Student: A phenylalanine on a strand is the only aromatic residue in this site on the target, an SseB family protein from Listeria monocytogenes. The binder is a nanobody.

The target sequence is: MNEQILLKNDDLLNIIKVLKTNYSKQVEEELYRQMQKSKLLLPAIIREENKISIVKIIDEKENEYLPVFTDWTNFQLYLDSTKESQPIVFTFNEYFNILVADLNLSGIVINPYSHNLVLSRENLNYLEKSQVNIQKGNKFL

The starting binder is: EVQLVESGGGLVQAGESLRLSCAASGSLLSDAIAGWYRQPPGKQREGVAAIITGDLEIYAESVKGRFAISKANAKNTVYLQMNSLRPEDTAVYYCKVYQGGRYYWGQGTQVTVSS

This is the structural model for those sequences.
């Protein structure tokens, strides 16, 4: 069995559902904390060991986003008949570094074919900086 | 302060190769995310290749199999090997480093590929 197939993010999914139906800043901060603990699936084209090309999705205004998925079921909604892309399991720091490497990315979209939660580069920069506060024991909710 | 100096650009014919260098000072590249961007004439700056943590190399699809990024930590230098050059690769090439929450850019080096 593949790590990608077994990946689960039940706590993160529950927070996403609450955020989409009843937004509050407290729920948004909990989303960020769960993202720091979570691993997500990213579609990639693997060229060689340690060499990849990332897959991007484009909105109506030609903004580019990194699509990310909480689980295999949501990744399968993305997957069409092509077999060029494969899911890779990434931590927040790893996919944040992709945004650092590609400044044309406007952010990420979590589960773009179901929950469709868009996080901007500004949101992700805030999340990255708040890791220092969490490490020092600062908590929010 | 971090400073980045690119070199190795020039005029070449289609099918030829070039190697770009980016010498860093004021920063250790082993602690940084480094990459190459390019700005084609009349177009927006675009990412070409980067090395992120864990030595993962990320490439733009347009340079698939033709370009290779590498890093020599002992020389504090990042390289871009560009093979099988095409006229559409004509651009100003920029080195970029991300460290300490900040982005640093080189001045750029011109690459011109004639048919």
């Amino acid at each position: 069995m593949n790590e990608q197939i077994l990946l689960k993010n039940d706590d993160l999914l529950n927070i996403i559902k609450v955020l989409k139906t009843n937004y509050s800043k407290q729920v948004e901060e909990e989303l960020y904390r769960q993202m720091q603990k979570s691993k997500l699936l990213l579609p990639a084209i693997i060229r060689e060991e340690n060499k990849i090309s990332i897959v991007k999705i484009i909105d109506e205004k030609e903004n580019e986003y990194l699509p990310v998925f909480t689980d295999w079921t949501n990744f399968q909604l993305y997957l069409d008949s092509t077999k060029e892309s494969q899911p890779i399991v990434f931590t927040f720091n790893e996919y944040f570094n992709i945004l650092v490497a590609d400044l044309n990315l406007s952010g990420i979209v979590i589960n773009p074919y179901s929950h469709n939660l868009v996080l901007s580069r500004e949101n992700l920069n805030y999340l990255e900086k708040s890791q220092v506060n969490i490490q020092k024991g600062n908590k929010f909710l | 302060e971090v400073q980045l100096v690119e070199s190795g650009g020039g005029l070449v014919q289609a099918g030829e190769s070039l190697r770009l260098s980016c010498a860093a000072s004021g920063s250790l590249l082993s602690d940084a995310i480094a990459g190459w961007y390019r700005q084609p004439p009349g177009k927006q700056r675009e990412g070409v290749a980067a090395i992120i943590t864990g030595d993962l190399e990320i490439y733009a699809e347009s340079v698939k199999g033709r370009f290779a990024i590498s890093k020599a930590n002992a020389k504090n230098t990042v390289y871009l090997q560009m093979n099988s050059l095409r006229p559409e690769d004509t651009a100003v090439y920029y080195c970029k480093v991300y460290q300490g929450g900040r982005y640093y850019w080189g001045q750029g080096t011109q690459v011109t590929v004639s048919s």

Tutor: Every structure and outcome here is computed, not measured. Each chain is numbered sequentially, without an antibody numbering scheme.

Student: The binder's Ile58, in CDR2, rests against target Ile52. What does Ile58Tyr do?

Tutor: Predicted binding is much weaker, with no reliable placement on the target. The aromatic ring may be too bulky here.

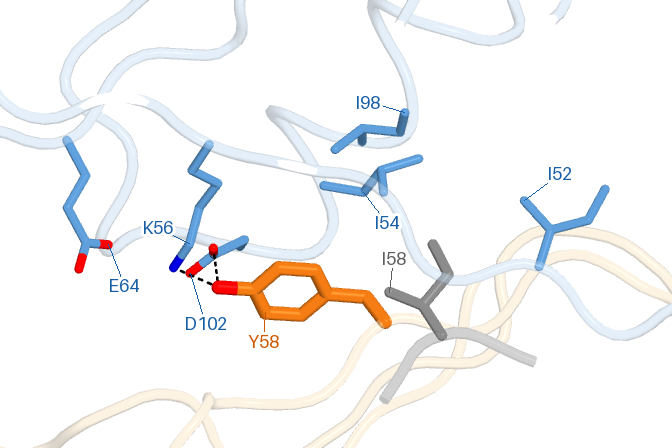
Ile58Tyr near target Ile52, Ile54 and Ile98, with the old side chain gray, the new one orange and target residues blue. Only one of the repeated predictions is pictured each time, with dashes for its possible hydrogen bonds; only those that persist from model to model count as bonds in the text.

Student: What about Gln99Tyr in CDR3, where glutamine makes no consistent target contact?

Tutor: Predicted binding is essentially unchanged. Tyrosine makes no lasting contact either, so the starting design stays.

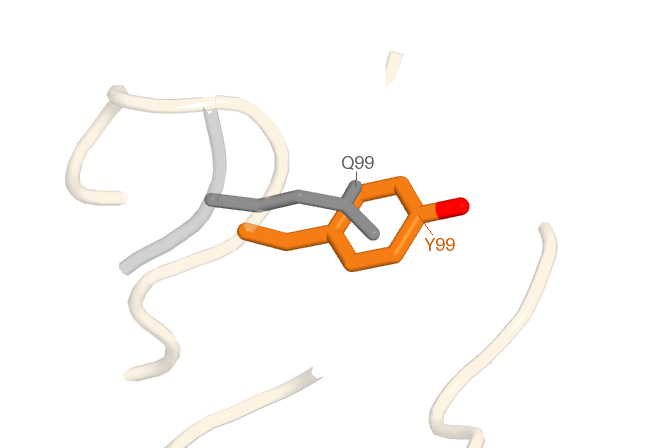
Gln99Tyr, with no target residue near enough to draw.

Student: The binder's Leu56, in CDR2, lies against target Asn50, Ile52 and that phenylalanine, Phe90. How does Leu56Glu fare?

Tutor: It brings a large predicted loss, and the binding pose becomes uncertain. This largely nonpolar patch probably suits leucine better than a charge.

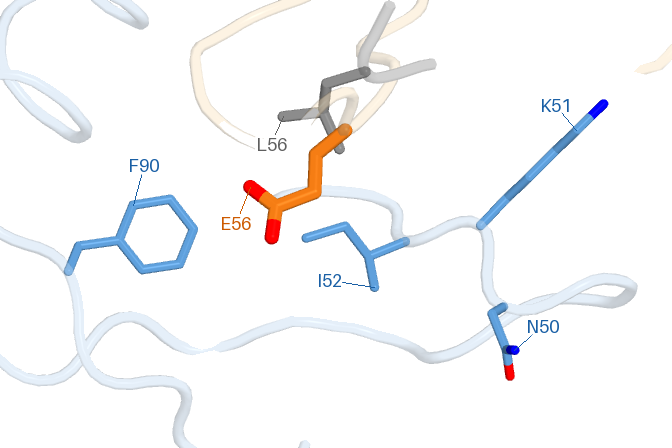
Leu56Glu beside target Asn50, Lys51, Ile52 and Phe90.

Student: In CDR1, Ile33 touches Asn97 and Val100 on a target helix. And Ile33Met?

Tutor: That is predicted to impair binding severely, leaving no dependable pose. Methionine is also hydrophobic, so isoleucine's compact, branched shape may be what matters.

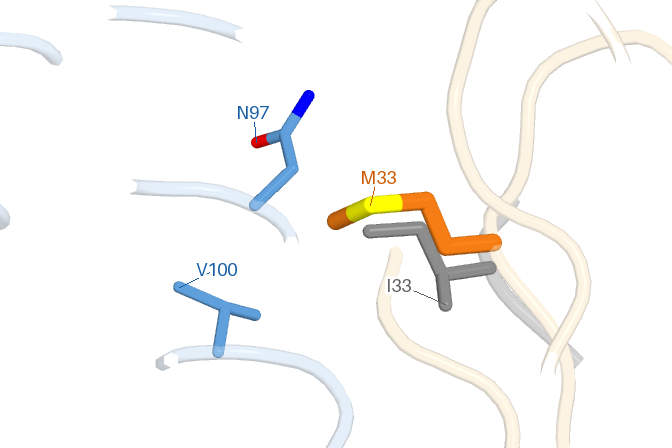
Ile33Met with target Asn97 and Val100.

Student: What if Leu56Ser replaces the leucine that meets target Asn50, Ile52 and Phe90?

Tutor: Predicted binding is sharply reduced, and the complex cannot be modelled with confidence. Serine avoids glutamate's charge but likely offers too little nonpolar surface.

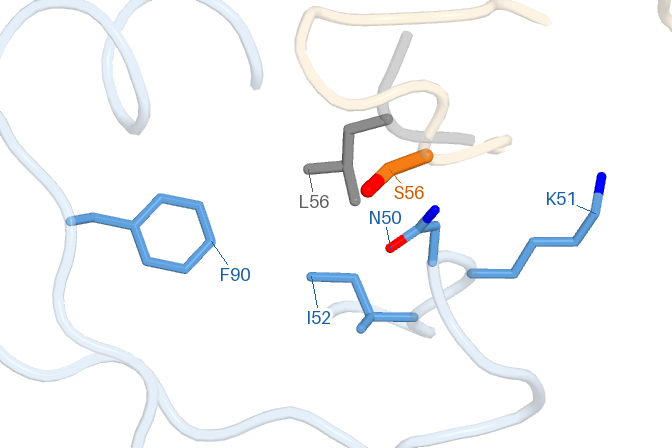
Leu56Ser near target Asn50, Ile52 and Phe90.

Student: CDR3's Tyr98 leans on target Val100. What happens with Tyr98Leu?

Tutor: The variant is far inferior by the score, with no trustworthy pose. Perhaps leucine cannot cover the valine as the broad ring does.

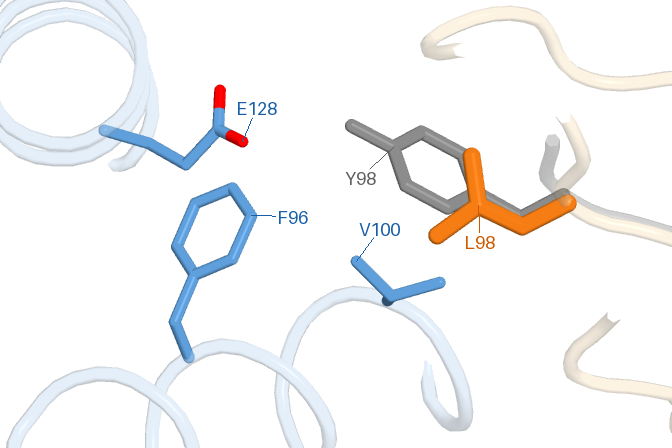
Tyr98Leu laid onto the earlier design's pose, with target Phe96, Val100 and Glu128.

Student: Ala34 in CDR1 has no regular contact with the target. What comes of Ala34Val?

Tutor: Predicted binding is improved, making this the best design so far, and Val34 is carried forward. Valine has no regular target contact either, so contacts don't explain the gain. It might steady the binder's own loop.

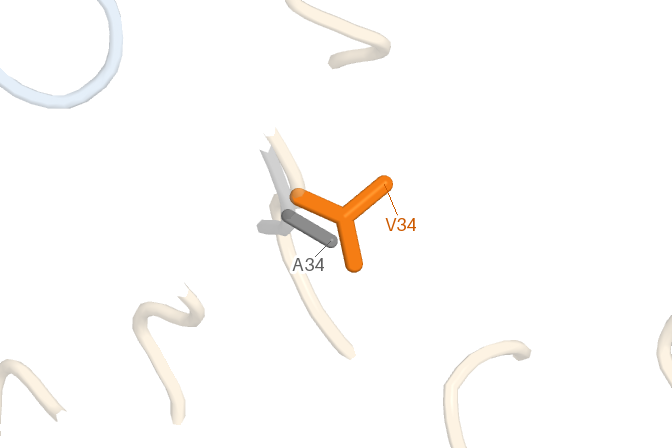
Ala34Val, with no target residue within drawing range.

Student: CDR2's Asp55 only grazes target Asn50. How about Asp55Trp?

Tutor: Predicted binding is much weaker than for the best design so far. Tryptophan meets target Ile52 and Phe90 and forms a backbone hydrogen bond with that isoleucine, but the binder shifts. Despite added packing on the target helix, binder Thr53 loses its hydrogen bond to Asn97, and binder Leu56 and Glu57 part from Asn50. Accommodating the ring seems to cost more than it returns.

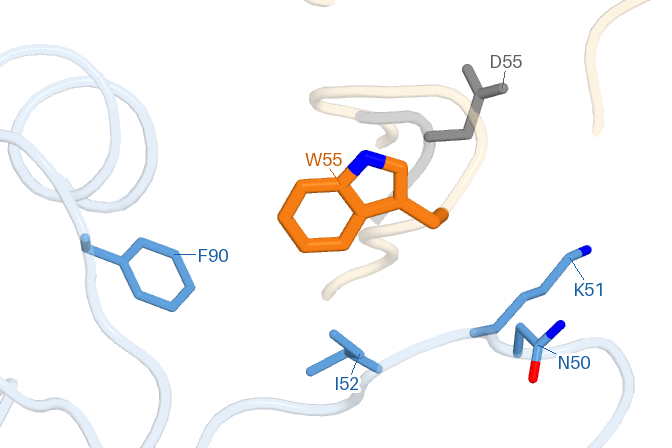
Asp55Trp with the old binder laid onto the new pose, near target Asn50, Ile52 and Phe90.

Student: In the Val34 design, binder Ile58 touches target Ile52 and Ile98. What does Ile58Phe give?

Tutor: A large predicted loss, without a convincing pose. Since tyrosine fares similarly, the ring itself is a likelier problem than tyrosine's hydroxyl.

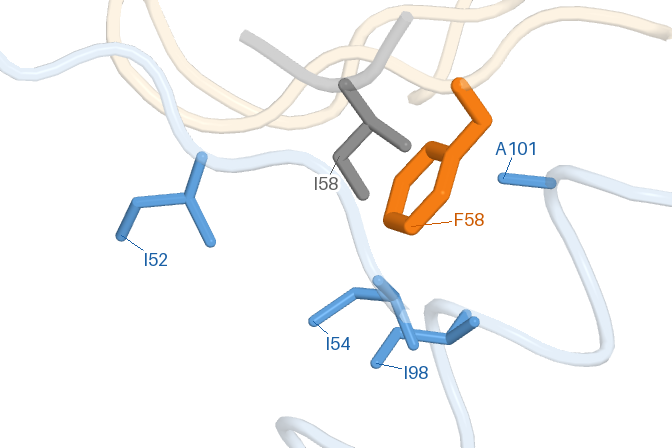
Ile58Phe among target Ile52, Ile54, Ile98 and Ala101.

Student: The binder's Thr53, in CDR2, hydrogen-bonds to target Asn97. What is the effect of Thr53Asn?

Tutor: Predicted binding is much stronger, and Asn53 joins Val34 in the best design so far. Asparagine keeps the bond to Asn97, while also resting against target Glu94 and hydrogen-bonding to its backbone. Binder Ile52 gains contact with target Ile98 too. The amide's longer reach plausibly lets it bridge neighboring turns of the helix.

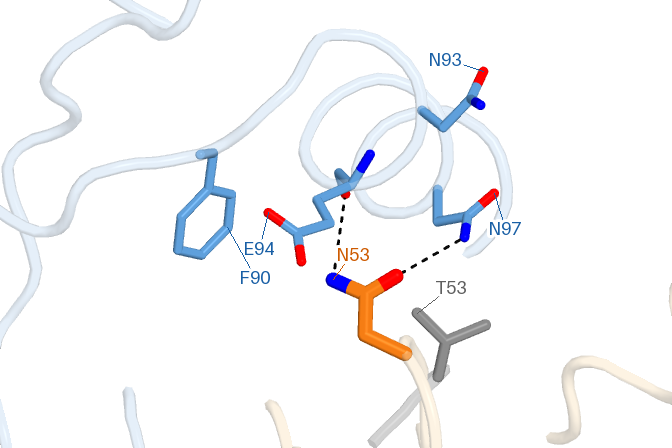
Thr53Asn with target Asn93, Glu94 and Asn97.

Student: Binder Leu56 still sits against target Asn50, Ile52 and Phe90. What about Leu56Phe?

Tutor: It is predicted to impair binding greatly. The ring touches the same residues, but elsewhere binder Tyr37 and Arg45 lose hydrogen bonds to target Leu103 and Asn104, and binder Tyr59 leaves target Lys51. Extra bulk may disturb how the binder sits. Alongside glutamate and serine, this suggests that both size and nonpolar character matter.

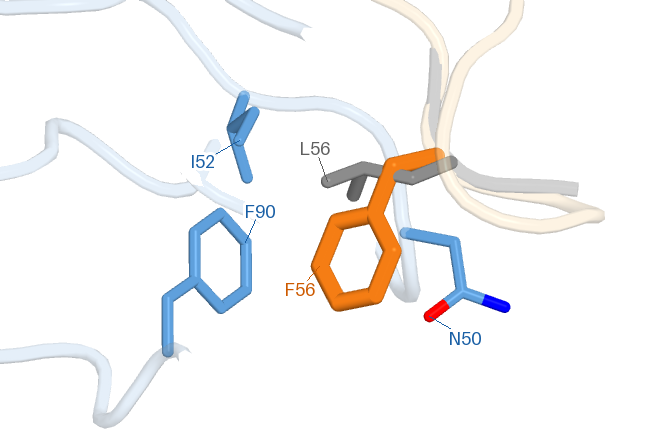
Leu56Phe beside target Asn50, Ile52 and Phe90.

Student: The binder's own Ile52, in CDR2, contacts target Asn97 and Ile98. How does Ile52Leu compare?

Tutor: It is far inferior by the score. Leucine keeps those contacts, but its neighbor Asn53 loses both its packing and its hydrogen bond with target Glu94. Isoleucine's branching may hold the loop where the asparagine can reach.

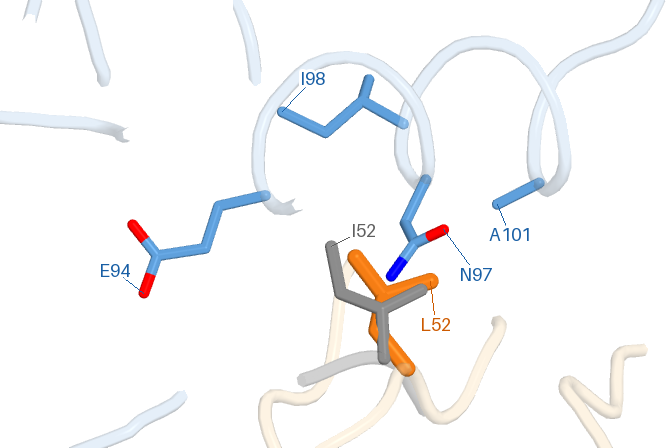
Binder Ile52Leu with target Glu94, Asn97, Ile98 and Ala101.

Student: CDR2's Ala50 sits against target Ala101. What follows from Ala50Lys?

Tutor: Predicted binding drops steeply, and no pose is well supported. The meeting of these alanines probably leaves little room for a long, charged side chain.

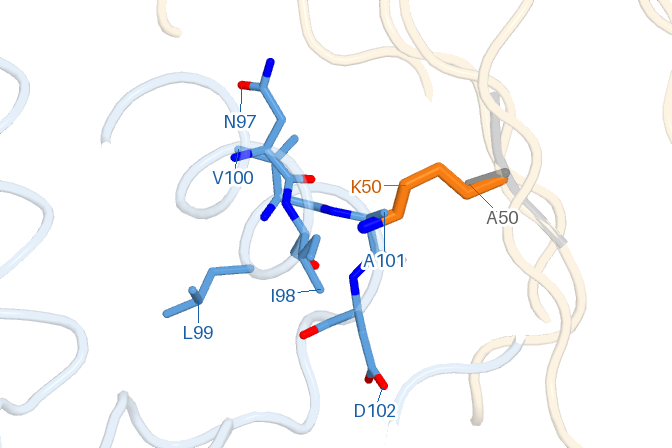
Ala50Lys laid onto the earlier design's pose, near target Ile98, Ala101 and Asp102.

Student: And Ala50Asp, at that same contact with target Ala101?

Tutor: Here too, predicted binding is greatly reduced. Aspartate touches Ala101 but comes close to the target's negatively charged Asp102, and the pose moves. Binder Ile33 leaves target Val100, while binder Arg45 and Asn53 lose hydrogen bonds to Asn104 and Glu94. Repulsion may contribute, but lysine's result suggests that crowding, or burying either charge, is the shared problem.

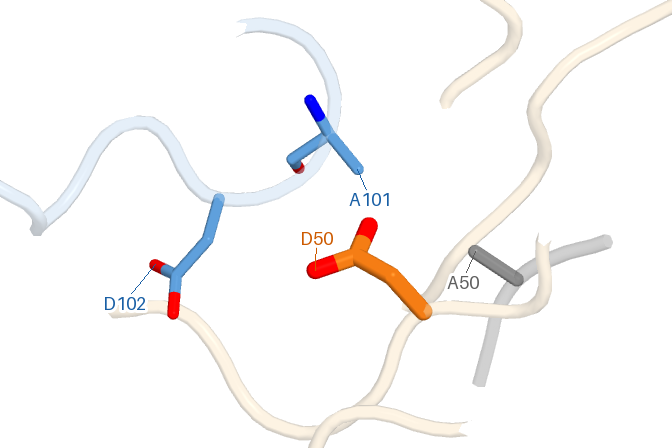
Ala50Asp next to target Ala101 and Asp102.

Student: CDR3's Lys96 hydrogen-bonds to the backbone of target Val100. What does Lys96Met do?

Tutor: It gives a predicted gain and is kept. Methionine only brushes target Val100 and Ala101, and binder Tyr103 now makes the hydrogen bond to Val100's backbone, although binder Tyr37 stops packing against target Leu103. The design may benefit from shedding a charge beside a nonpolar surface while that backbone still has a partner.

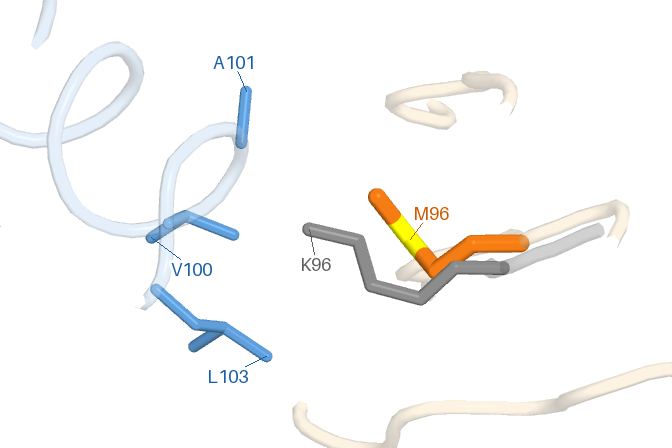
Lys96Met with target Val100, Ala101 and Leu103.

Student: Which design is best overall?

Tutor: Ala34Val/Thr53Asn/Lys96Met, with a confidently modelled interface and much stronger predicted binding than the start.

Its sequence is: EVQLVESGGGLVQAGESLRLSCAASGSLLSDAIVGWYRQPPGKQREGVAAIINGDLEIYAESVKGRFAISKANAKNTVYLQMNSLRPEDTAVYYCMVYQGGRYYWGQGTQVTVSS

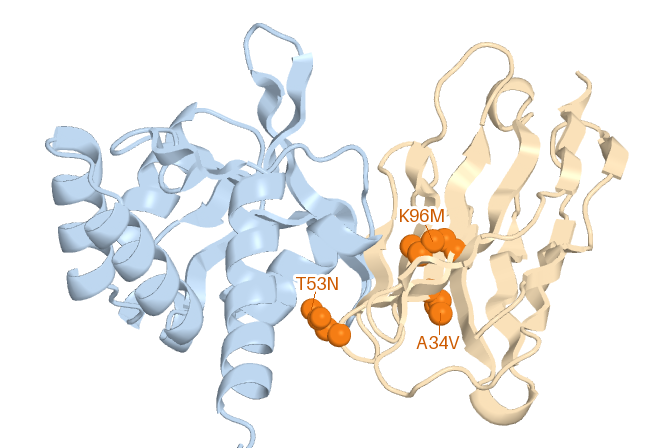
The whole final complex, target pale blue and binder pale orange, with side chains that differ from the start as orange spheres.

Student: So what does this target want from a binder?

Tutor: The predictions favor a close fit along both a strand and a helix. On the strand side, binder Glu57 and Tyr59 pair backbones with target Asn50 and Ile52, and binder Glu61 forms a salt bridge with target Arg47, though no variant tests these positions. Beside them, the preference is for medium aliphatic side chains: binder Leu56 against target Phe90, and binder Ile58 against target Ile52.

Along the helix, the predictions favor an amide at binder position 53 to reach target Glu94 and Asn97, branched isoleucines at 33 and 52, a small alanine at 50, and an aromatic Tyr98 over target Val100. Binder Tyr103 and Trp105 cover target Leu103 just beyond. Methionine is preferred to lysine at binder position 96, and valine to alanine at 34.

They disfavor rings at binder positions 55, 56 and 58, either charge at 50, and a small polar or acidic residue at 56. Even a swap between similar hydrophobic residues can bring a large predicted loss, so shape appears to count as much as chemistry.